# Binder mutations at the interface with a bacterial thioredoxin-like protein

The target was a bacterial thioredoxin-like fold domain-containing protein.

Target sequence: MKLIQVLGPGCAKCQALLKNAEEAVKQLGMDAHIEKVSDINMITSFGVMMTPALVVDGELKLQGKVATVDEIKRILAS

Starting minibinder sequence: SNYSEYFSDKLLRKLSKFADKLIAKGVADKSKDEIIEEARKRVIKEAGEDADEDDDEELYRYFMAVYKSIYEIIKDKKANQ

Folding the sequences together gives this model.
Amino acid sequence: MKLIQVLGPGCAKCQALLKNAEEAVKQLGMDAHIEKVSDINMITSFGVMMTPALVVDGELKLQGKVATVDEIKRILAS
Amino acid sequence: SNYSEYFSDKLLRKLSKFADKLIAKGVADKSKDEIIEEARKRVIKEAGEDADEDDDEELYRYFMAVYKSIYEIIKDKKANQ
């Protein structure tokens, strides 16, 4: 089961990324736990310079954009 | 609240490296606004070529905290030379 974390201080862009991550997991049929992380201490602990960010199994995969569903699917399949 | 107060050691080390590169390029002698713009350019380059700096208020506050932290690190390092 993958752990997928959407990092951001609770903005509209952060919610859009969350929705896209949920859809990507659904389309892949993946066993994943998706959560939103708004705690600034946790966000900075990943070395995030730009939000929103996507962390998969503790690894920062992207930051500073609302990745598309297809981009997230490629990240999760890799 | 000022997001920079919560920046982790991992993030601060990354920003210190950016500060070093900007100092080596002679950026430290520019105005505050110019240094922040150079920090912004460097951060966006590091985040990836398709990173998008939108003007959402909360995202803007985070981005500015990052850029201002790089500026403050540059000023601190310059003051100690």

All structures and binding outcomes described here came from computation, not from experiments.

## The helices facing target P9–K13 and F46–T51

Round 1 introduced L59→I in binder helix 3, where leucine lay against target P9, C11, K13 and T51. Predicted affinity was essentially unchanged, and the starting sequence remained the working design. Isoleucine reached only P9 and C11, suggesting that leucine's other contacts added little.

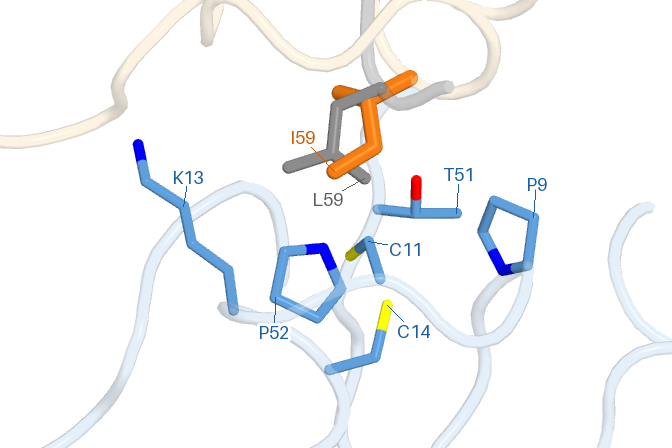
L59→I near target P9, C11, K13 and T51, with the old side chain gray, the new one orange and target residues blue. Throughout, dashed lines are the polar contacts of just the one model drawn; some don't hold up in repeat predictions, and the text doesn't count them.

Round 2 tested K14→D in helix 1, where lysine hydrogen-bonded to the backbone of target G47 and touched M49. The variant was a poorer predicted binder and could not be placed reliably. Aspartate probably could not replace lysine as a donor to the backbone carbonyl.

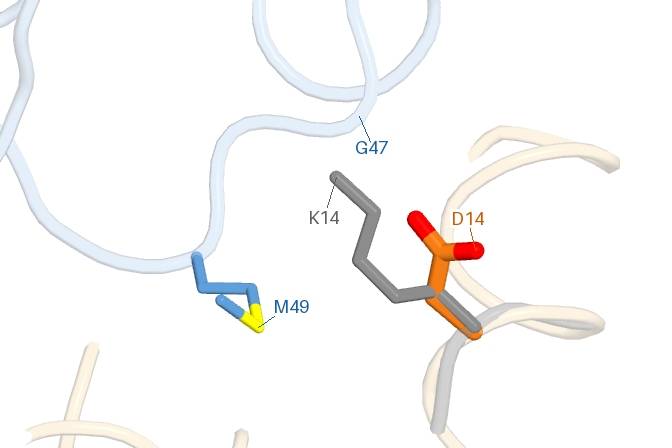
K14→D laid onto the earlier design's pose, beside target G47 and M49.

Round 3 combined F7→Y/F63→P/V66→M. Binder F7 had contacted target T44, F63 had met M50 and T51, and V66 had rested on M49. The calculation strongly disfavored the combination and left its binding mode uncertain. Proline may have distorted helix 3, although its effect was not isolated.

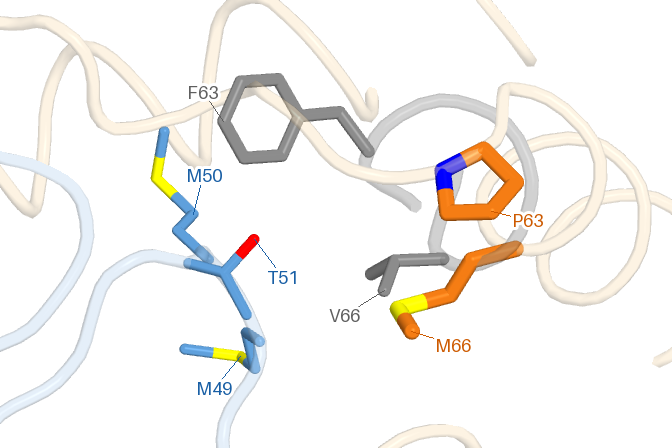
F63→P/V66→M with target M49, M50 and T51.

Round 4 made F63→R alone, replacing the ring that lay against target M50 and T51. Predicted affinity increased greatly, and the variant became the working design. Arginine retained only the M50 contact, while binder I44 lost its contact with M50 and binder D54 its salt bridge to target K13. These losses did not explain the gain.

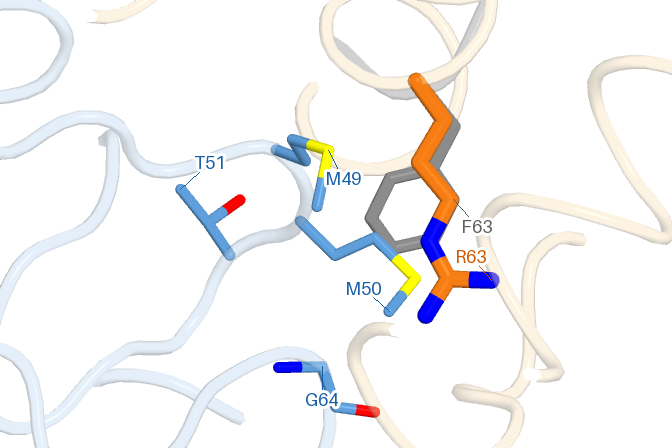
F63→R near target M49, M50, T51 and G64.

Round 5 introduced L59→D, at a leucine now touching target P9, C11, K13, T51 and P52. This gave a better predicted binder and was carried forward. Aspartate contacted C11 and T51 and formed a hydrogen bond to T51. Since isoleucine had made no difference, the site appeared to reward a polar partner for threonine more than broad hydrophobic contact.

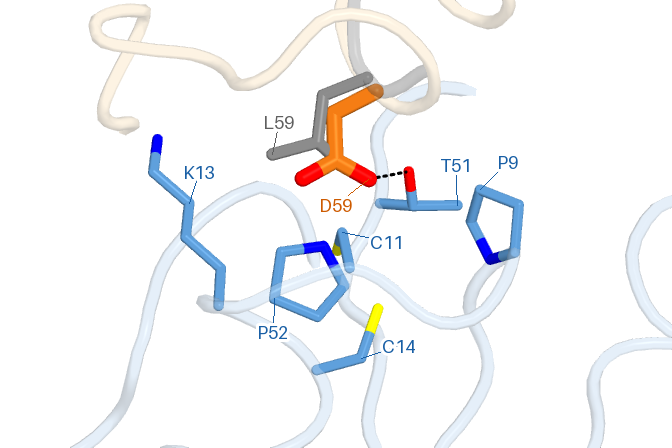
L59→D among target P9, C11, K13, T51 and P52.

In round 6, E58→D shortened a helix 3 side chain resting on target P9. Predicted binding held steady, and the mutation was not adopted. Aspartate still reached P9, so the extra methylene seemed dispensable.

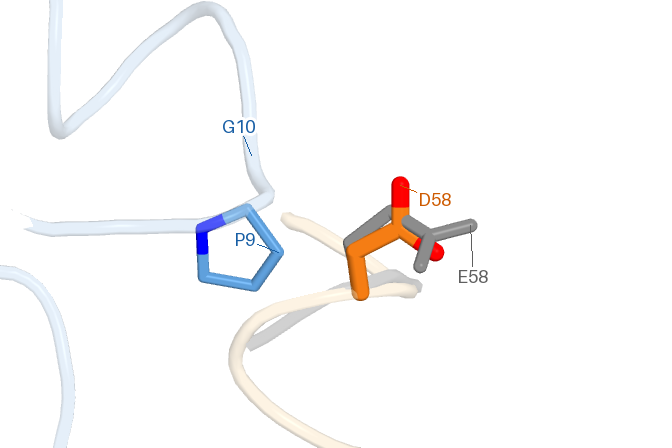
E58→D beside target P9 and G10.

Round 7 placed K10→R in helix 1, where lysine leaned on target F46. The calculation showed no clear preference, and lysine stayed. Arginine kept that contact and added a hydrogen bond to the target S45 backbone, perhaps merely replacing a bond to water.

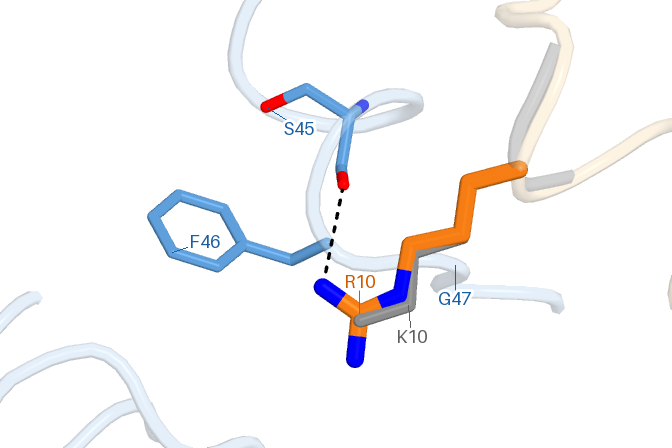
K10→R with target S45, F46 and G47.

## The acidic loop, helix 3 and the N-terminal loop

Round 8 combined D54→Y/D56→M/Y62→M. In the binder's acidic loop, D54 had made a backbone hydrogen bond with target K13, while D56 touched C11 and bonded to the A12 backbone. Binder Y62, in helix 3, had spanned target I43, T44, V48, M49 and T51 and bonded to the V48 backbone. Predicted affinity decreased sharply. Neither new loop residue held a stable contact, and M62 reached only target I40. Losing tyrosine's broad ring and hydrogen bond was a plausible cause, inseparable here from the loop changes.

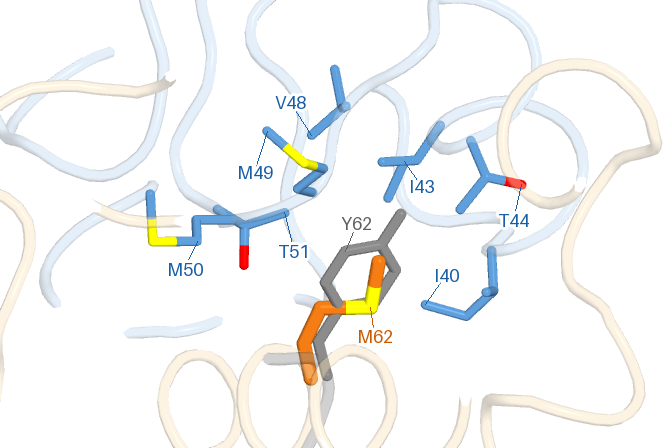
Y62→M with target I40, I43, T44 and V48–T51.

Round 9 tested D56→L alone, removing the loop aspartate that met target C11 and the A12 backbone. The result was a comparable predicted binder and was not retained. Leucine only grazed target A12 and K13, while binder S8 gained hydrogen bonds to target T44 and S45. Either the aspartate contributed little or those bonds compensated.

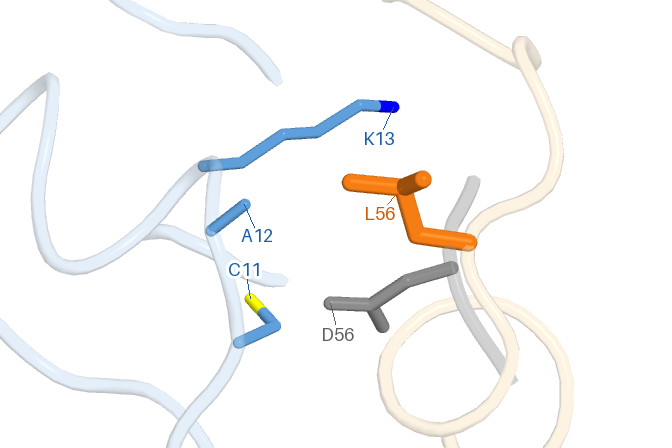
D56→L near target C11, A12 and K13.

Round 10 made Y6→K/E57→D/R61→E. Y6, in the binder's N-terminal loop, had touched target I40 and made a backbone hydrogen bond with T44; the two helix 3 residues had no persistent partners. Predicted affinity stayed about level, leaving the working design unchanged. K6 still met I40 without the T44 bond, and positions 57 and 61 stayed out of contact. An aromatic ring seemed unnecessary at position 6.

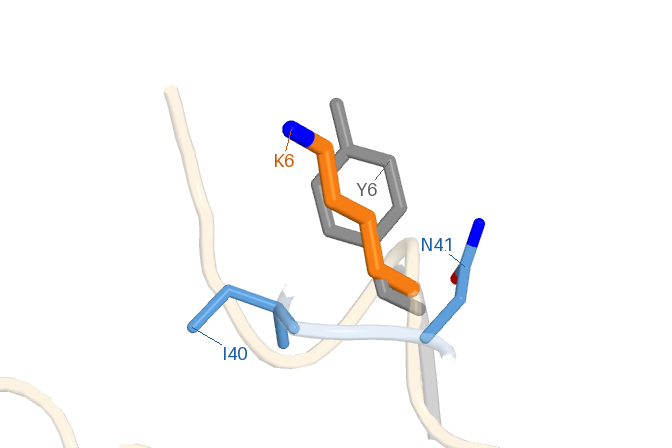
Y6→K beside target I40 and N41.

In round 11, V66→L enlarged a helix 3 residue lying against target M49. The mutation was predicted to impair binding severely. Leucine still touched M49, but binder Y62 lost its packing against target V48 and T51. The longer side chain may have disturbed the fit of this tyrosine, one helical turn away.

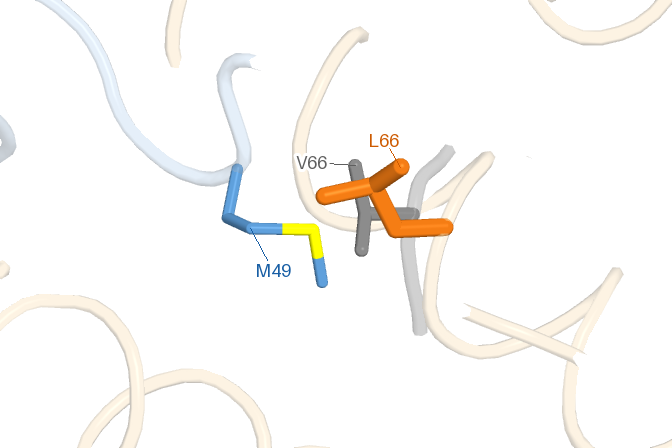
V66→L next to target M49.

Round 12 introduced D52→A in the acidic loop. The aspartate had formed a salt bridge with target K13 and backbone hydrogen bonds with K13 and G64. The calculation rated the two designs similarly, so D52 remained. Alanine only brushed K13, but a new salt bridge between binder E49 and target K65 may have offset the loss.

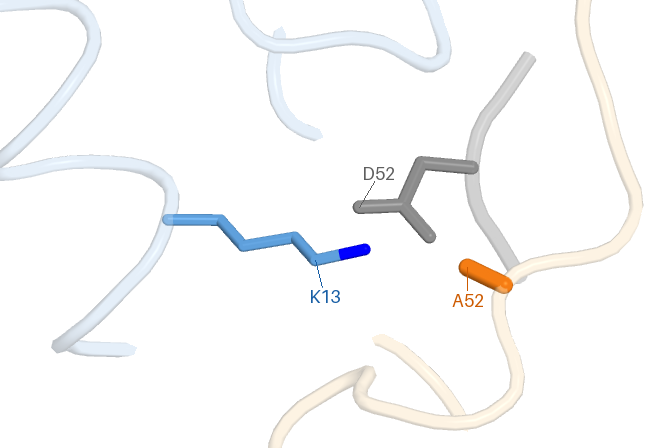
D52→A near target K13, with the old binder laid onto the new pose.

Round 13 applied D52→S/D54→L/D56→G to loop residues that together had engaged target C11, A12, K13 and G64. The variant was a much poorer predicted binder. Of the new residues, only L54 made even marginal contact, with K13, and binder D59 and Y62 both lost packing against target T51. Because single replacements at 52 and 56 had been tolerated, the cause might have been cumulative loss of polar contacts, altered loop shape or a particular need for D54.

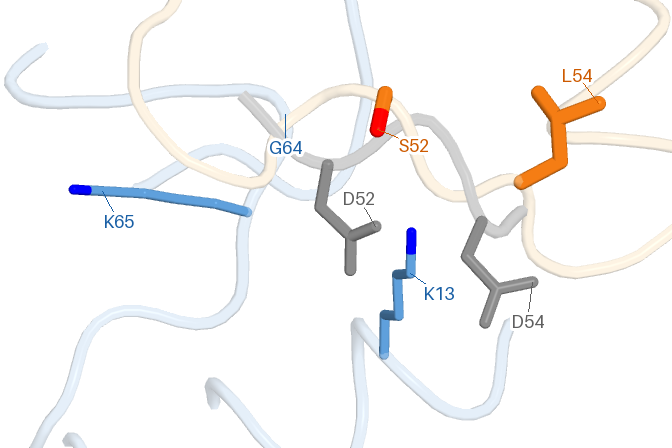
D52→S/D54→L with target K13, G64 and K65.

## The surface around target I40, T44 and M49

Round 14 combined L11→I/D56→T/Y62→E. Binder L11, in helix 1, had contacted target T44 and G47; D56 had met C11 and A12; and Y62 had covered I43, T44, V48, M49 and T51. The set was heavily disfavored by the calculation, which yielded no dependable pose. A carboxylate on this largely nonpolar patch was probably costly, though the other mutations could have contributed.

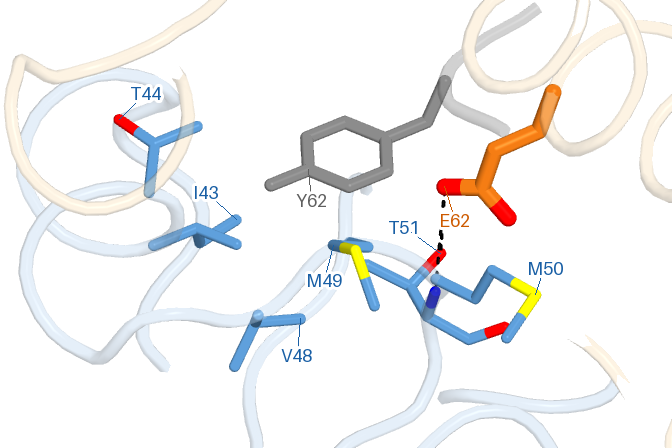
Y62→E with target I43, T44 and V48–T51.

Round 15 made Y3→M/Y6→K/F18→I. Both N-terminal tyrosines had touched target I40, Y6 also made a backbone hydrogen bond with T44, and F18 in helix 1 had met target M49. The combination was predicted to improve binding and became the working design. M3 and K6 stayed on I40, whereas I18 scarcely reached M49. Elsewhere, binder S8 gained a hydrogen bond to the target S45 backbone, and binder A47 and E58 gained contacts with target M50 and G10, respectively. The binder may have settled into a closer fit, but no single mutation could be credited.

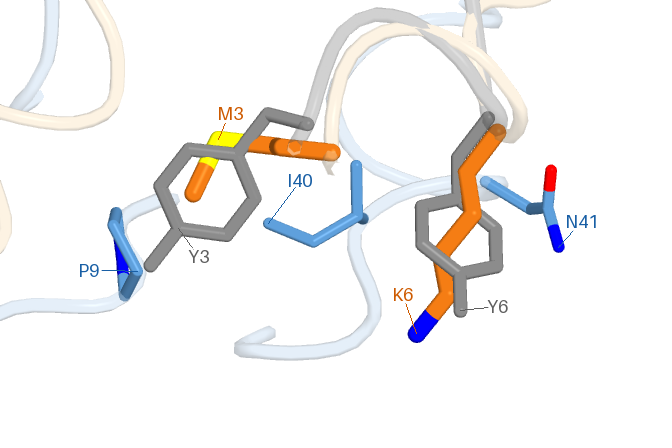
Y3→M/Y6→K near target P9, I40 and N41.

In round 16, L11→A trimmed a helix 1 side chain that now bridged target T44, G47 and M49. A large decrease in predicted affinity followed. Alanine reached only T44, probably leaving a gap where leucine had covered the target loop.

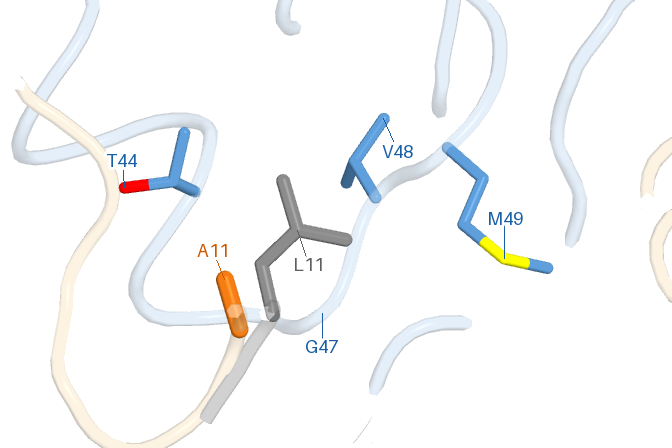
L11→A with target T44, G47, V48 and M49.

Round 17 tested V66→T at the helix 3 contact with target M49. Predicted binding was little affected, and valine was kept. Threonine preserved the contact and added a hydrogen bond to the M49 backbone. Together with the leucine result, this suggested that a compact, β-branched shape mattered more here than strict hydrophobicity.

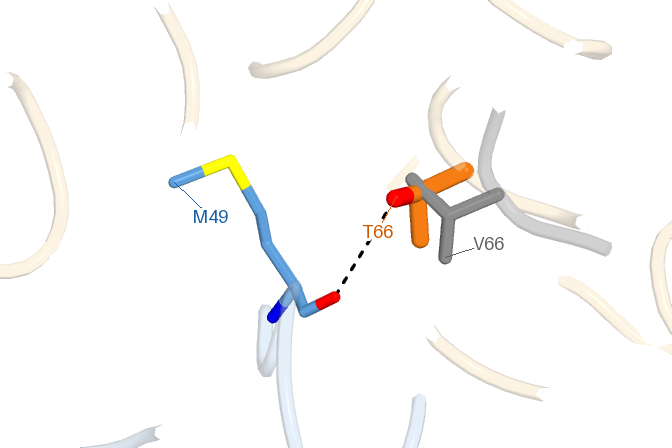
V66→T next to target M49.

Round 18 combined D54→W/E58→M/Y62→L. Binder D54 had made a backbone hydrogen bond with target K13, E58 had touched P9 and G10, and Y62 had stretched from I40, I43 and T44 to V48, M49 and T51. The mutations were predicted to impair binding greatly, and no reliable placement emerged. Leucine may have been too small to stand in for tyrosine, although the other changes confounded that reading.

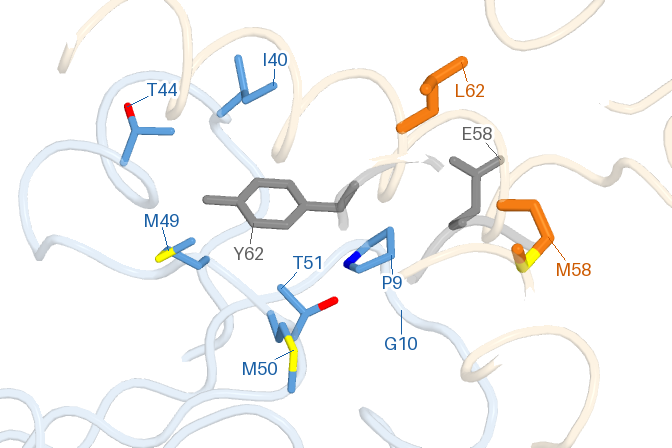
E58→M/Y62→L with target P9, G10, I40, T44 and M49–T51.

## The loop beside target K65

Round 19 introduced D50→Q in the acidic loop, where aspartate formed a salt bridge with target K65 but also lay near the like-charged target E71. Predicted affinity remained similar, and the mutation was not adopted. Glutamine made no lasting target contact, so the lost attraction and the relieved repulsion may have roughly cancelled.

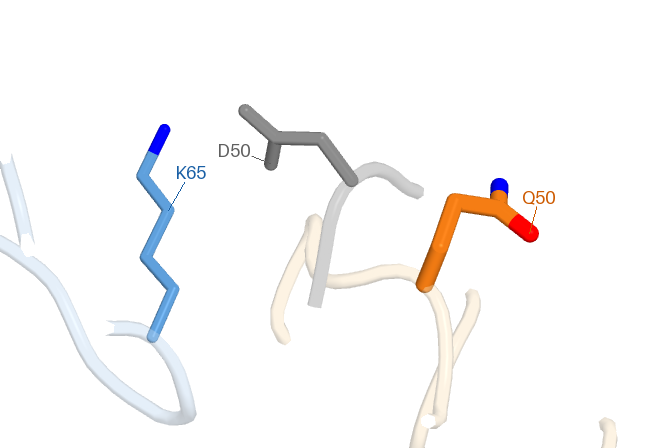
D50→Q beside target K65.

## The whole interface

The best design was the working design from round 15, carrying Y3→M/Y6→K/F18→I/L59→D/F63→R. It was a far better predicted binder than the start, and its interface was modelled with confidence.

Final sequence: SNMSEKFSDKLLRKLSKIADKLIAKGVADKSKDEIIEEARKRVIKEAGEDADEDDDEEDYRYRMAVYKSIYEIIKDKKANQ

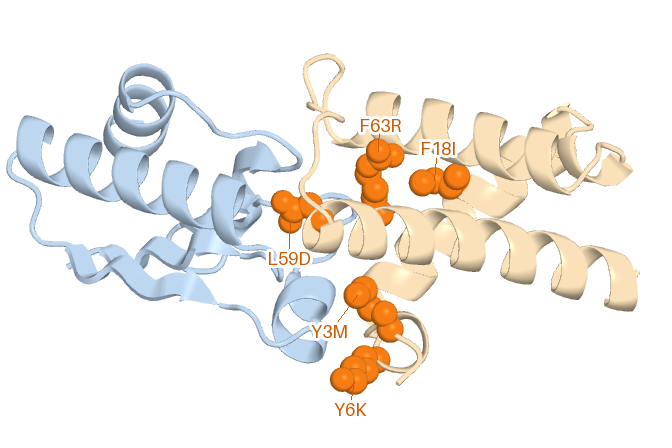
The final complex, with the target pale blue, the binder pale orange and side chains that differ from the start as orange spheres.

The predictions favored a binder that closely covered target T44 and the G47–T51 loop. This called for leucine's bulk at binder position 11, a hydrogen-bond donor such as lysine at 14, and a compact valine or threonine at 66. Tyrosine at 62 made the broadest contact, and every variant lacking it was strongly disfavored, although it was never mutated alone. Arginine was much preferred to phenylalanine at 63, for reasons the contacts left unclear.

Near target C11–K13 and T51, the calculation favored polar partners: aspartate at binder position 59 and an acidic loop that tolerated single replacements at 50, 52 or 56. Binder M3, K6 and I18 were favored as a group, indicating that these positions did not need aromatic rings. The changes to avoid, by these predictions, were alanine at 11, aspartate at 14, leucine at 66, joint removal of the aspartates at 52, 54 and 56, and probably replacement of Y62 or a proline within helix 3.